Interviewer: The starting design is a 73-residue minibinder against an OsmC/Ohr family protein from Bacillota.

The target is: MSQVNITWEGNMKFVGTDDSGFKIPMDASAIYGGKNEGVRPMELMLMSLGGCTGIELGHILNKMRVVYDRLDVEVNGNRVEEHPKVFSDIHVVYRLSGENISAEKVNKALQMAEQVYCSASNMLKKVAEISYSIEINGRAYKYDVCGSSGKESGQEFGSEHTVLQSGRTGIG

The starting binder is: GVQEIREQFDRWYRLLRRFLREAEDEGDEDEEEYLREQYDAANYYRRRLRNENPTLRQARQWRADFYRAFSPN

Co-folded model of the target and the binder:
């Protein structure tokens, strides 16, 4: 059982505390009457998703012996205009840097993280469309997460790797 | 319900089986070892869910045991 406590600190500010004593301040923007002295609560949902998926992906990559210098996660959420303005679409970008990172292994690890292990992703995808992309050393790779199919778009993850087989391959 | 948990393990089993076979074909022993552990566990619980007619409480416990073995969360 997990428990967190949300303590009112005056005006529109609240401080969340977990059992270990870590604290996260939350507040509203100044336009809404707050003082910008904490995270917007809806942004915490995006942060929770990014943290959960980043931890799972990093764990799996380490188990697969993929060595990286950095693993950063960017999470972008679109809220509908109609109240209560829920997230309709969420896009997660995984940015890795390091030498000799296999895009194939990253893609496998991401599929395991997203389809099997990540609690936040599995919970949120019931109510929002979640899409993913991968960058390795600044180079973008496509990841197909359409519904339950999980199909790739017809090439190995990261595609340009396959194109180097120049001969008479049909892949540019 | 129990049927939902069966379907989860079926999907996990198929994904892990595919990745394990790819790792075997590529000769990647580290990846193969890691994936084999997950595949064996997923298949073990998949078979139990099919053959033992568990209660919802039992099925939920088996799923929790699988996660505890392989997820840091």
């Amino acid at each position: 059982m997990s428990q967190v406590n949300i303590t009112w600190e005056g005006n529109m500010k609240f401080v969340g505390t977990d059992d270990s004593g870590f604290k996260i301040p939350m507040d509203a923007s100044a336009i809404y009457g707050g003082k910008n002295e904490g995270v917007r609560p809806m942004e915490l949902m995006l942060m929770s998703l990014g943290g959960c998926t980043g931890i799972e992906l990093g764990h799996i990559l380490n188990k697969m012996r993929v060595v990286y210098d950095r693993l950063d996660v960017e999470v972008n959420g679109n809220r509908v205009e109609e109240h209560p303005k829920v997230f309709s679409d969420i896009h997660v970008v995984y940015r890795l840097s390091g030498e000799n990172i296999s895009a194939e292994k990253v893609n496998k690890a991401l599929q395991m993280a997203e389809q099997v292990y990540c609690s936040a992703s599995n919970m949120l995808k019931k109510v929002a469309e979640i899409s993913y992309s991968i960058e390795i050393n600044g180079r973008a790779y496509k990841y197909d997460v359409c519904g339950s199919s999980g199909k790739e778009s017809g090439q190995e993850f990261g595609s340009e790797h396959t194109v180097l087989q120049s001969g008479r391959t049909g892949i540019g | 319900g129990v049927q939902e948990i069966r379907e989860q393990f079926d999907r996990w089993y198929r994904l892990l089986r595919r990745f394990l076979r790819e790792a075997e074909d590529e000769g990647d022993e580290d990846e193969e070892e890691y994936l084999r552990e997950q595949y064996d566990a997923a298949n073990y619980y998949r078979r139990r869910l099919r053959n033992e007619n568990p209660t919802l409480r039992q099925a939920r416990q088996w799923r929790a045991d699988f996660y505890r073995a392989f997820s840091p969360n």

How does it sit?

Designer: Every binding verdict here, like every structure, comes from computation rather than measurement. The binder's first helix lays Trp12, Leu15, Leu16 and Phe19 along the target's helix from Lys108 to Val116. Its second helix meets target Met64 and Met112, its third rests against target Tyr117, and its tail reaches target Glu56 and His59.

Interviewer: Would it bind better or worse after E26Q?

Designer: Neither, the prediction is similar. On the first helix, binder Glu26 sits near the like charge of target Glu104, whereas glutamine hydrogen-bonds to that residue. The exchange looks favorable but apparently counts for little, and the starting design remains the incumbent.

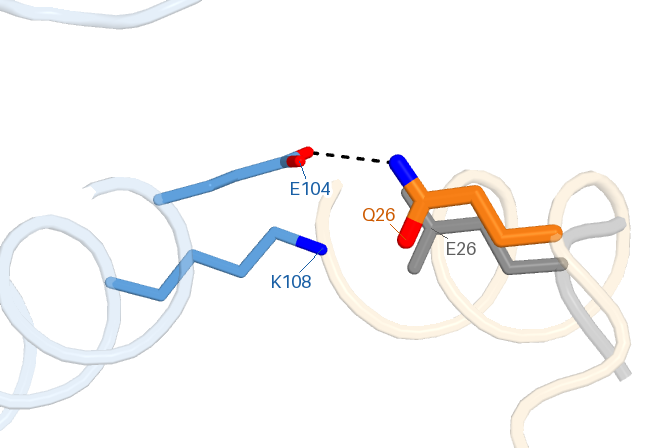
E26Q beside target Glu104 and Lys108, with the old side chain gray, the new one orange and target residues blue. Only one of the repeated predictions is pictured each time, with dashes for its possible hydrogen bonds; only those that persist from model to model count as bonds in the text.

Interviewer: Would L35K likely compromise the binder's hold?

Designer: Yes, the predicted hold weakens. Binder Leu35, on the second helix, lies against target Met112, and with lysine there the model cannot place the binder reliably. A charge probably suits that greasy surface poorly, so leucine stays.

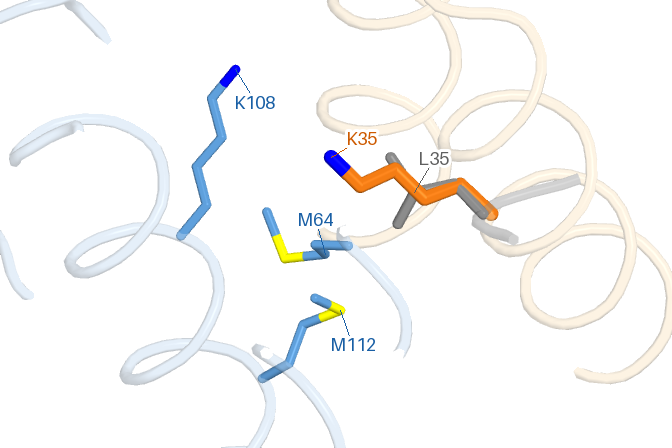
L35K with target Met64, Lys108 and Met112.

Interviewer: How would you characterise the outcome of Y67H?

Designer: Improved binding is predicted, making this variant the incumbent. On the binder's third helix, both tyrosine and histidine hydrogen-bond to the backbone of target Val116 and lean on target Tyr117. The smaller ring may fit more easily, but the contacts don't explain the gain.

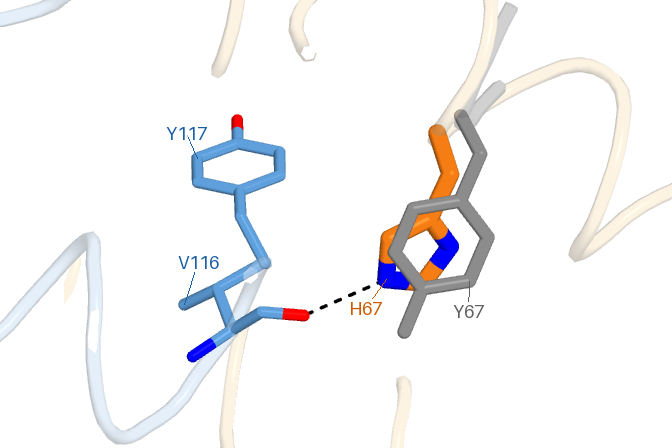
Y67H next to target Val116 and Tyr117.

Interviewer: Is binding better or worse after F19L+Q38N?

Designer: Far better in the prediction, and both mutations carry forward. Binder Leu19 keeps phenylalanine's contacts with target Lys108 and Gln111 but gives up Met112. On the second helix, binder Asn38 picks up Met112 while preserving glutamine's hydrogen bond to target Tyr117. Nearby, binder Glu26 gains a salt bridge to Lys108 as binder Glu22 loses one. Smaller side chains may let the helices settle better, though neither mutation can take the credit alone.

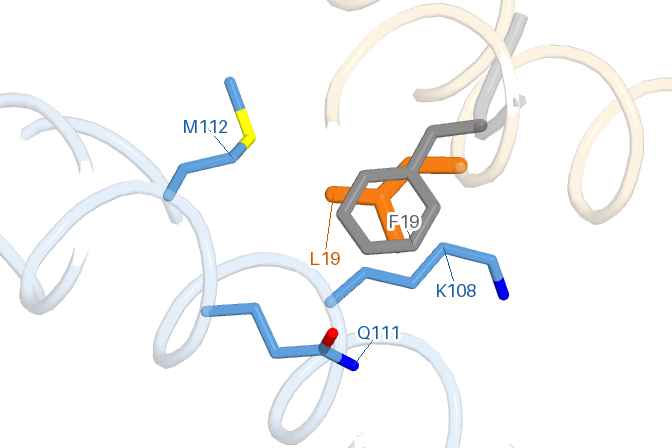
F19L among target Lys108, Gln111 and Met112.

Interviewer: Would L19N be likely to loosen the hold?

Designer: Yes, a looser hold is expected, so binder Leu19 stays. Asparagine still touches target Lys108, but replaces leucine's packing against target Gln111 with a hydrogen bond. That bond may not repay the cost of stripping water from a polar side chain.

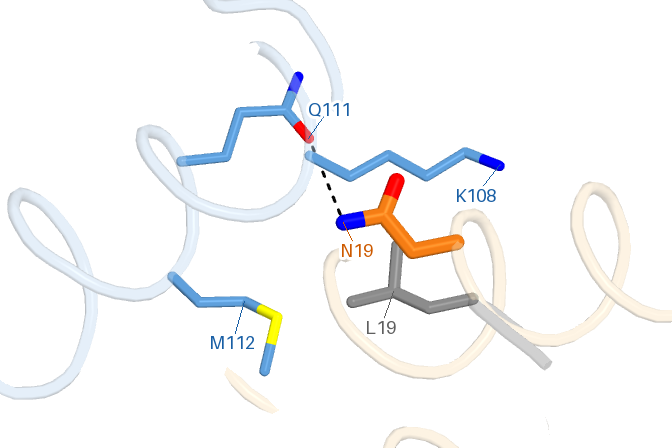
L19N with target Lys108, Gln111 and Met112.

Interviewer: Characterise the outcome of R11T+L15N.

Designer: Greatly impaired binding is predicted, and the incumbent stands. Binder Arg11 has no steady partner, while binder Leu15 nestles against target Gln111 and Gln115. The variant has no dependable modelled placement. Losing the leucine seems the likelier cause, but this pair cannot establish that.

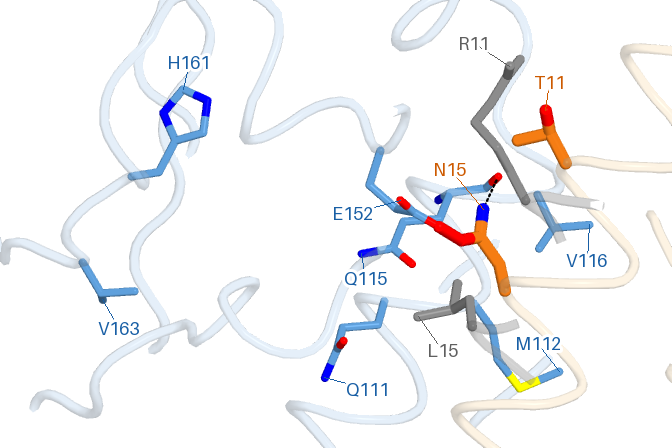
R11T+L15N with target residues including Gln111, Met112, Gln115 and Val116.

Interviewer: Would the binder do better or worse with R14V+L16K?

Designer: Far worse, by the prediction, so neither is kept. Binder Arg14 makes no lasting target contact, whereas binder Leu16 touches target Met112. With both changed, the binder's position becomes uncertain. As with L35K, I suspect a charge aimed at that methionine, although the valine could contribute.

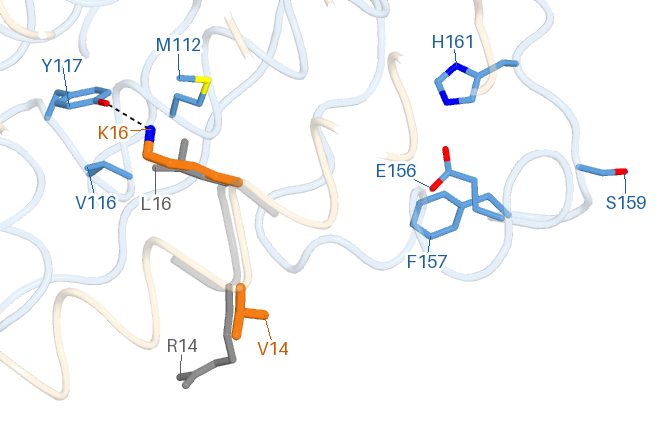
R14V+L16K with target residues including Met112, Val116 and Tyr117.

Interviewer: Is R11K+E26I likely to compromise the hold?

Designer: Unlikely; the computed hold stays about the same, and the incumbent is unchanged. Binder Lys11, replacing an unengaged arginine, comes near the like charge of target Lys125. Binder Ile26 trades the salt bridge with target Lys108 for packing against target Glu104. Both positions seem tolerant, unless the effects cancel.

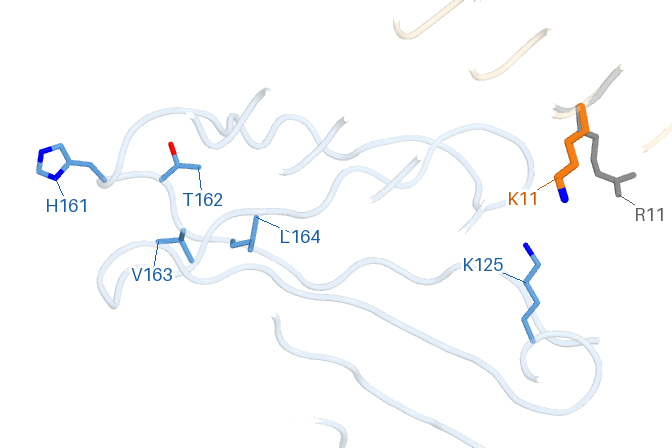
R11K with target residues including Lys125, His161 and Val163.

Interviewer: What is the binding outcome of E33R+N73L?

Designer: Predicted binding improves, and the pair joins the incumbent. On the second helix, binder Glu33 has no steady partner, but arginine hydrogen-bonds to the backbone of target Lys63, despite the like charge of target Arg65 nearby. At the tail, binder Leu73 exchanges asparagine's hydrogen bond to target Glu56 for packing against target Cys52, Ile55 and Glu56. Covering that partly nonpolar patch may help, but either mutation could be responsible.

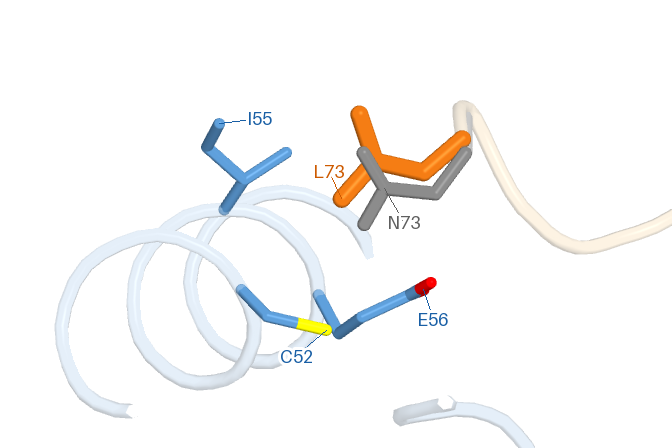
N73L beside target Cys52, Ile55 and Glu56.

Interviewer: Better or worse after F70I+S71F?

Designer: Far worse in the model, so both are dropped. Binder Ile70 still touches target Tyr117, as phenylalanine does, but its backbone hydrogen bond moves from target His59 to Tyr117. Binder Phe71 loses serine's hydrogen bond to target Glu56 and presses against Glu56, His59 and Tyr117. The binder shifts, suggesting that this corner cannot take the new shapes in its original position.

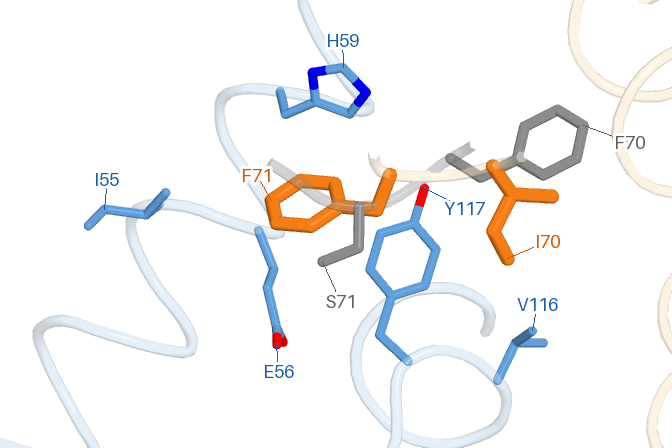
F70I+S71F with target Ile55, Glu56, His59, Val116 and Tyr117.

Interviewer: Would E31L+L35K likely weaken the grip?

Designer: Yes, the predicted grip is much weaker, and the incumbent stays. On the second helix, binder Glu31 touches target Met64 and Lys105 and forms a salt bridge with target Lys108, while binder Leu35 spans target Met64 and Met112. No trustworthy arrangement emerges for the variant. L35K is unfavorable alone in the starting design, so this says little about binder Leu31.

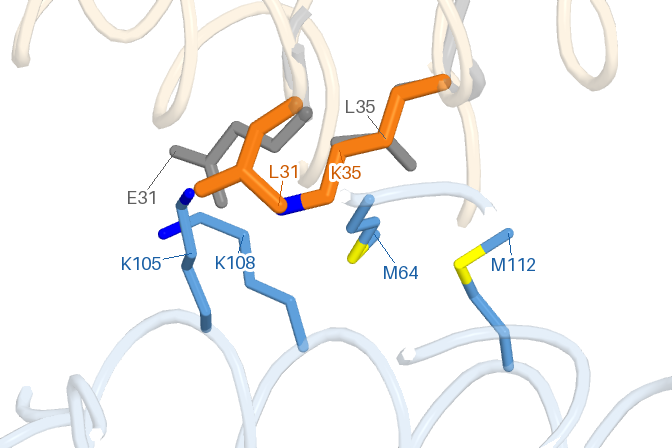
E31L+L35K laid onto the earlier design's pose, with target Met64, Lys105, Lys108 and Met112.

Interviewer: How would you describe binding after W12M+N38V?

Designer: Severely impaired, according to the prediction, so neither carries forward. Binder Met12 still touches target Val116, and binder Val38 still touches target Met112. However, tryptophan's hydrogen bond to the backbone of target Gln115 disappears, along with asparagine's to target Tyr117. Neither new side chain can donate such a bond, and packing alone seems insufficient at one or both sites.

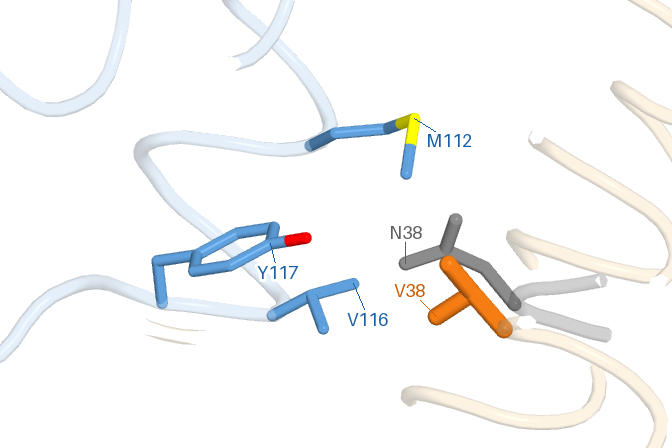
N38V near target Met112, Val116 and Tyr117.

Interviewer: Would the binder bind better or worse after L15N alone?

Designer: Far worse, the model predicts, and binder Leu15 is retained. Asparagine touches and hydrogen-bonds to target Gln115, but leucine's contact with target Gln111 is gone, and binder Trp12 loses its bond to the Gln115 backbone. Leucine may therefore help seat its neighbor. This mutation could be enough to account for the R11T+L15N result.

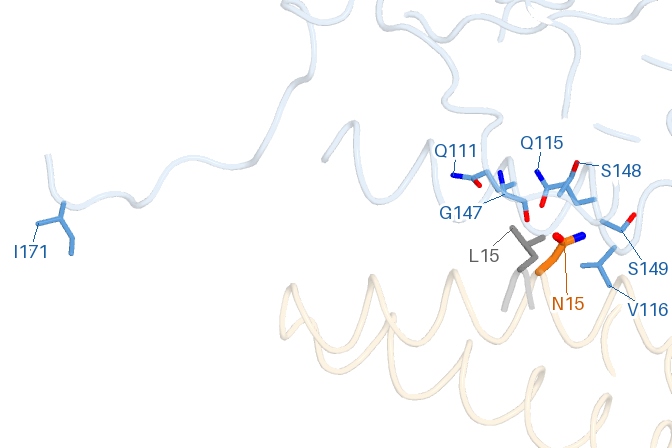
L15N with target residues including Gln111, Gln115 and Val116.

Interviewer: Would E31A likely compromise the hold?

Designer: Unlikely; the hold is predicted to tighten, and this becomes the incumbent. Binder Ala31 keeps glutamate's contacts with target Met64 and Lys105 but gives up the salt bridge to target Lys108, which still pairs with binder Glu26. Perhaps confining glutamate here costs more than its bridge returns, and alanine also favors a helix.

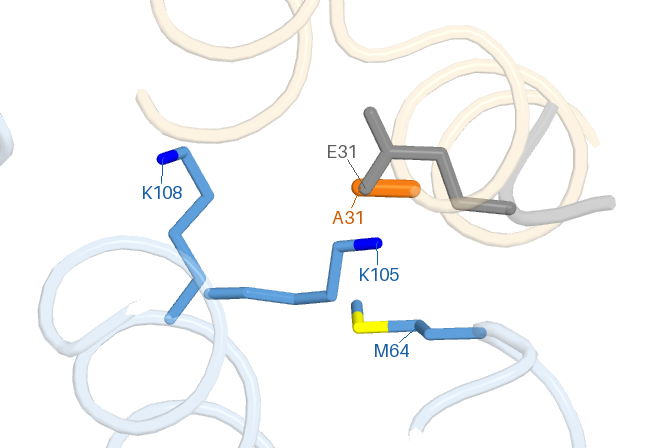
E31A among target Met64, Lys105 and Lys108.

Interviewer: Characterise the binding outcome of Y34F.

Designer: Impaired binding is expected, so Tyr34 stays on the binder's second helix. Both rings contact target Ile60, Lys63, Met64 and Met112, yet the binder shifts once the hydroxyl is removed. The contacts themselves don't explain the loss.

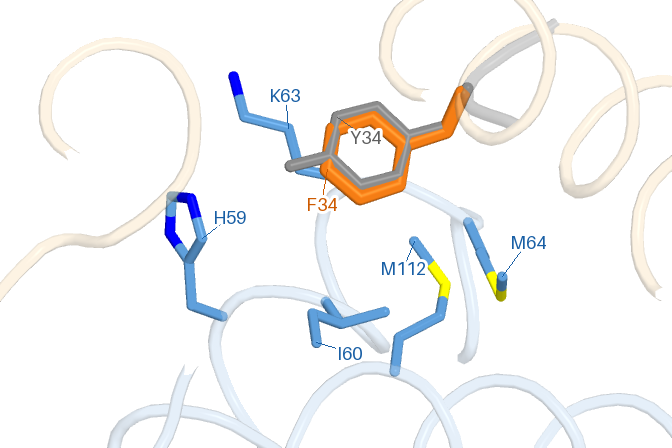
Y34F with target His59, Ile60, Lys63, Met64 and Met112.

Interviewer: Which design ranks best overall?

Designer: The one carrying F19L+E31A+E33R+Q38N+Y67H+N73L. Its predicted binding is far better than the start's, and its interface is modelled with confidence.

Its sequence is: GVQEIREQFDRWYRLLRRLLREAEDEGDEDAERYLRENYDAANYYRRRLRNENPTLRQARQWRADFHRAFSPL

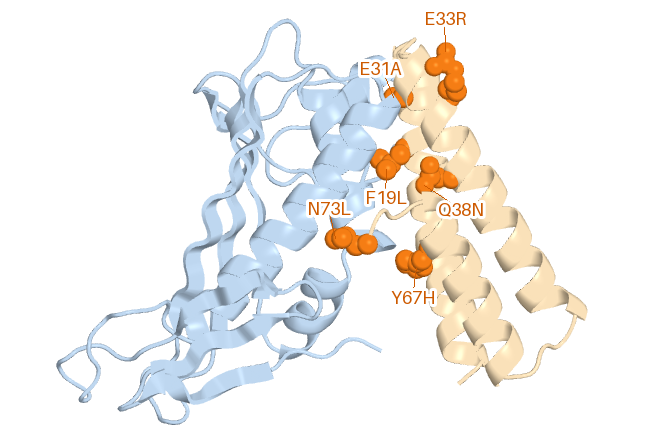
The whole final complex, with the target pale blue, the binder pale orange and side chains that differ from the start as orange spheres.

Interviewer: What does this target want from a binder?

Designer: The predictions favor leucines at binder positions 15, 16, 19 and 35, covering the target helix around Gln111 and Met112, with binder Tyr34 and a small Ala31 against target Met64. They also favor side chains that both pack and hydrogen-bond: binder Trp12 to the backbone of target Gln115, binder His67 to that of target Val116, and binder Asn38 to target Tyr117. Toward the binder's tail they prefer Phe70, a small polar Ser71 and a nonpolar Leu73. The evidence for those three, and for binder Trp12, Leu16, Arg33 and Asn38, comes from paired mutations.

Binder positions 11 and 26 appear more forgiving. The predictions argue against lysine facing target Met112, asparagine at binder position 15 or 19, and removing the hydroxyl of binder Tyr34. Along the first helix's core, they favor keeping nonpolar packing over trading it for a new hydrogen bond.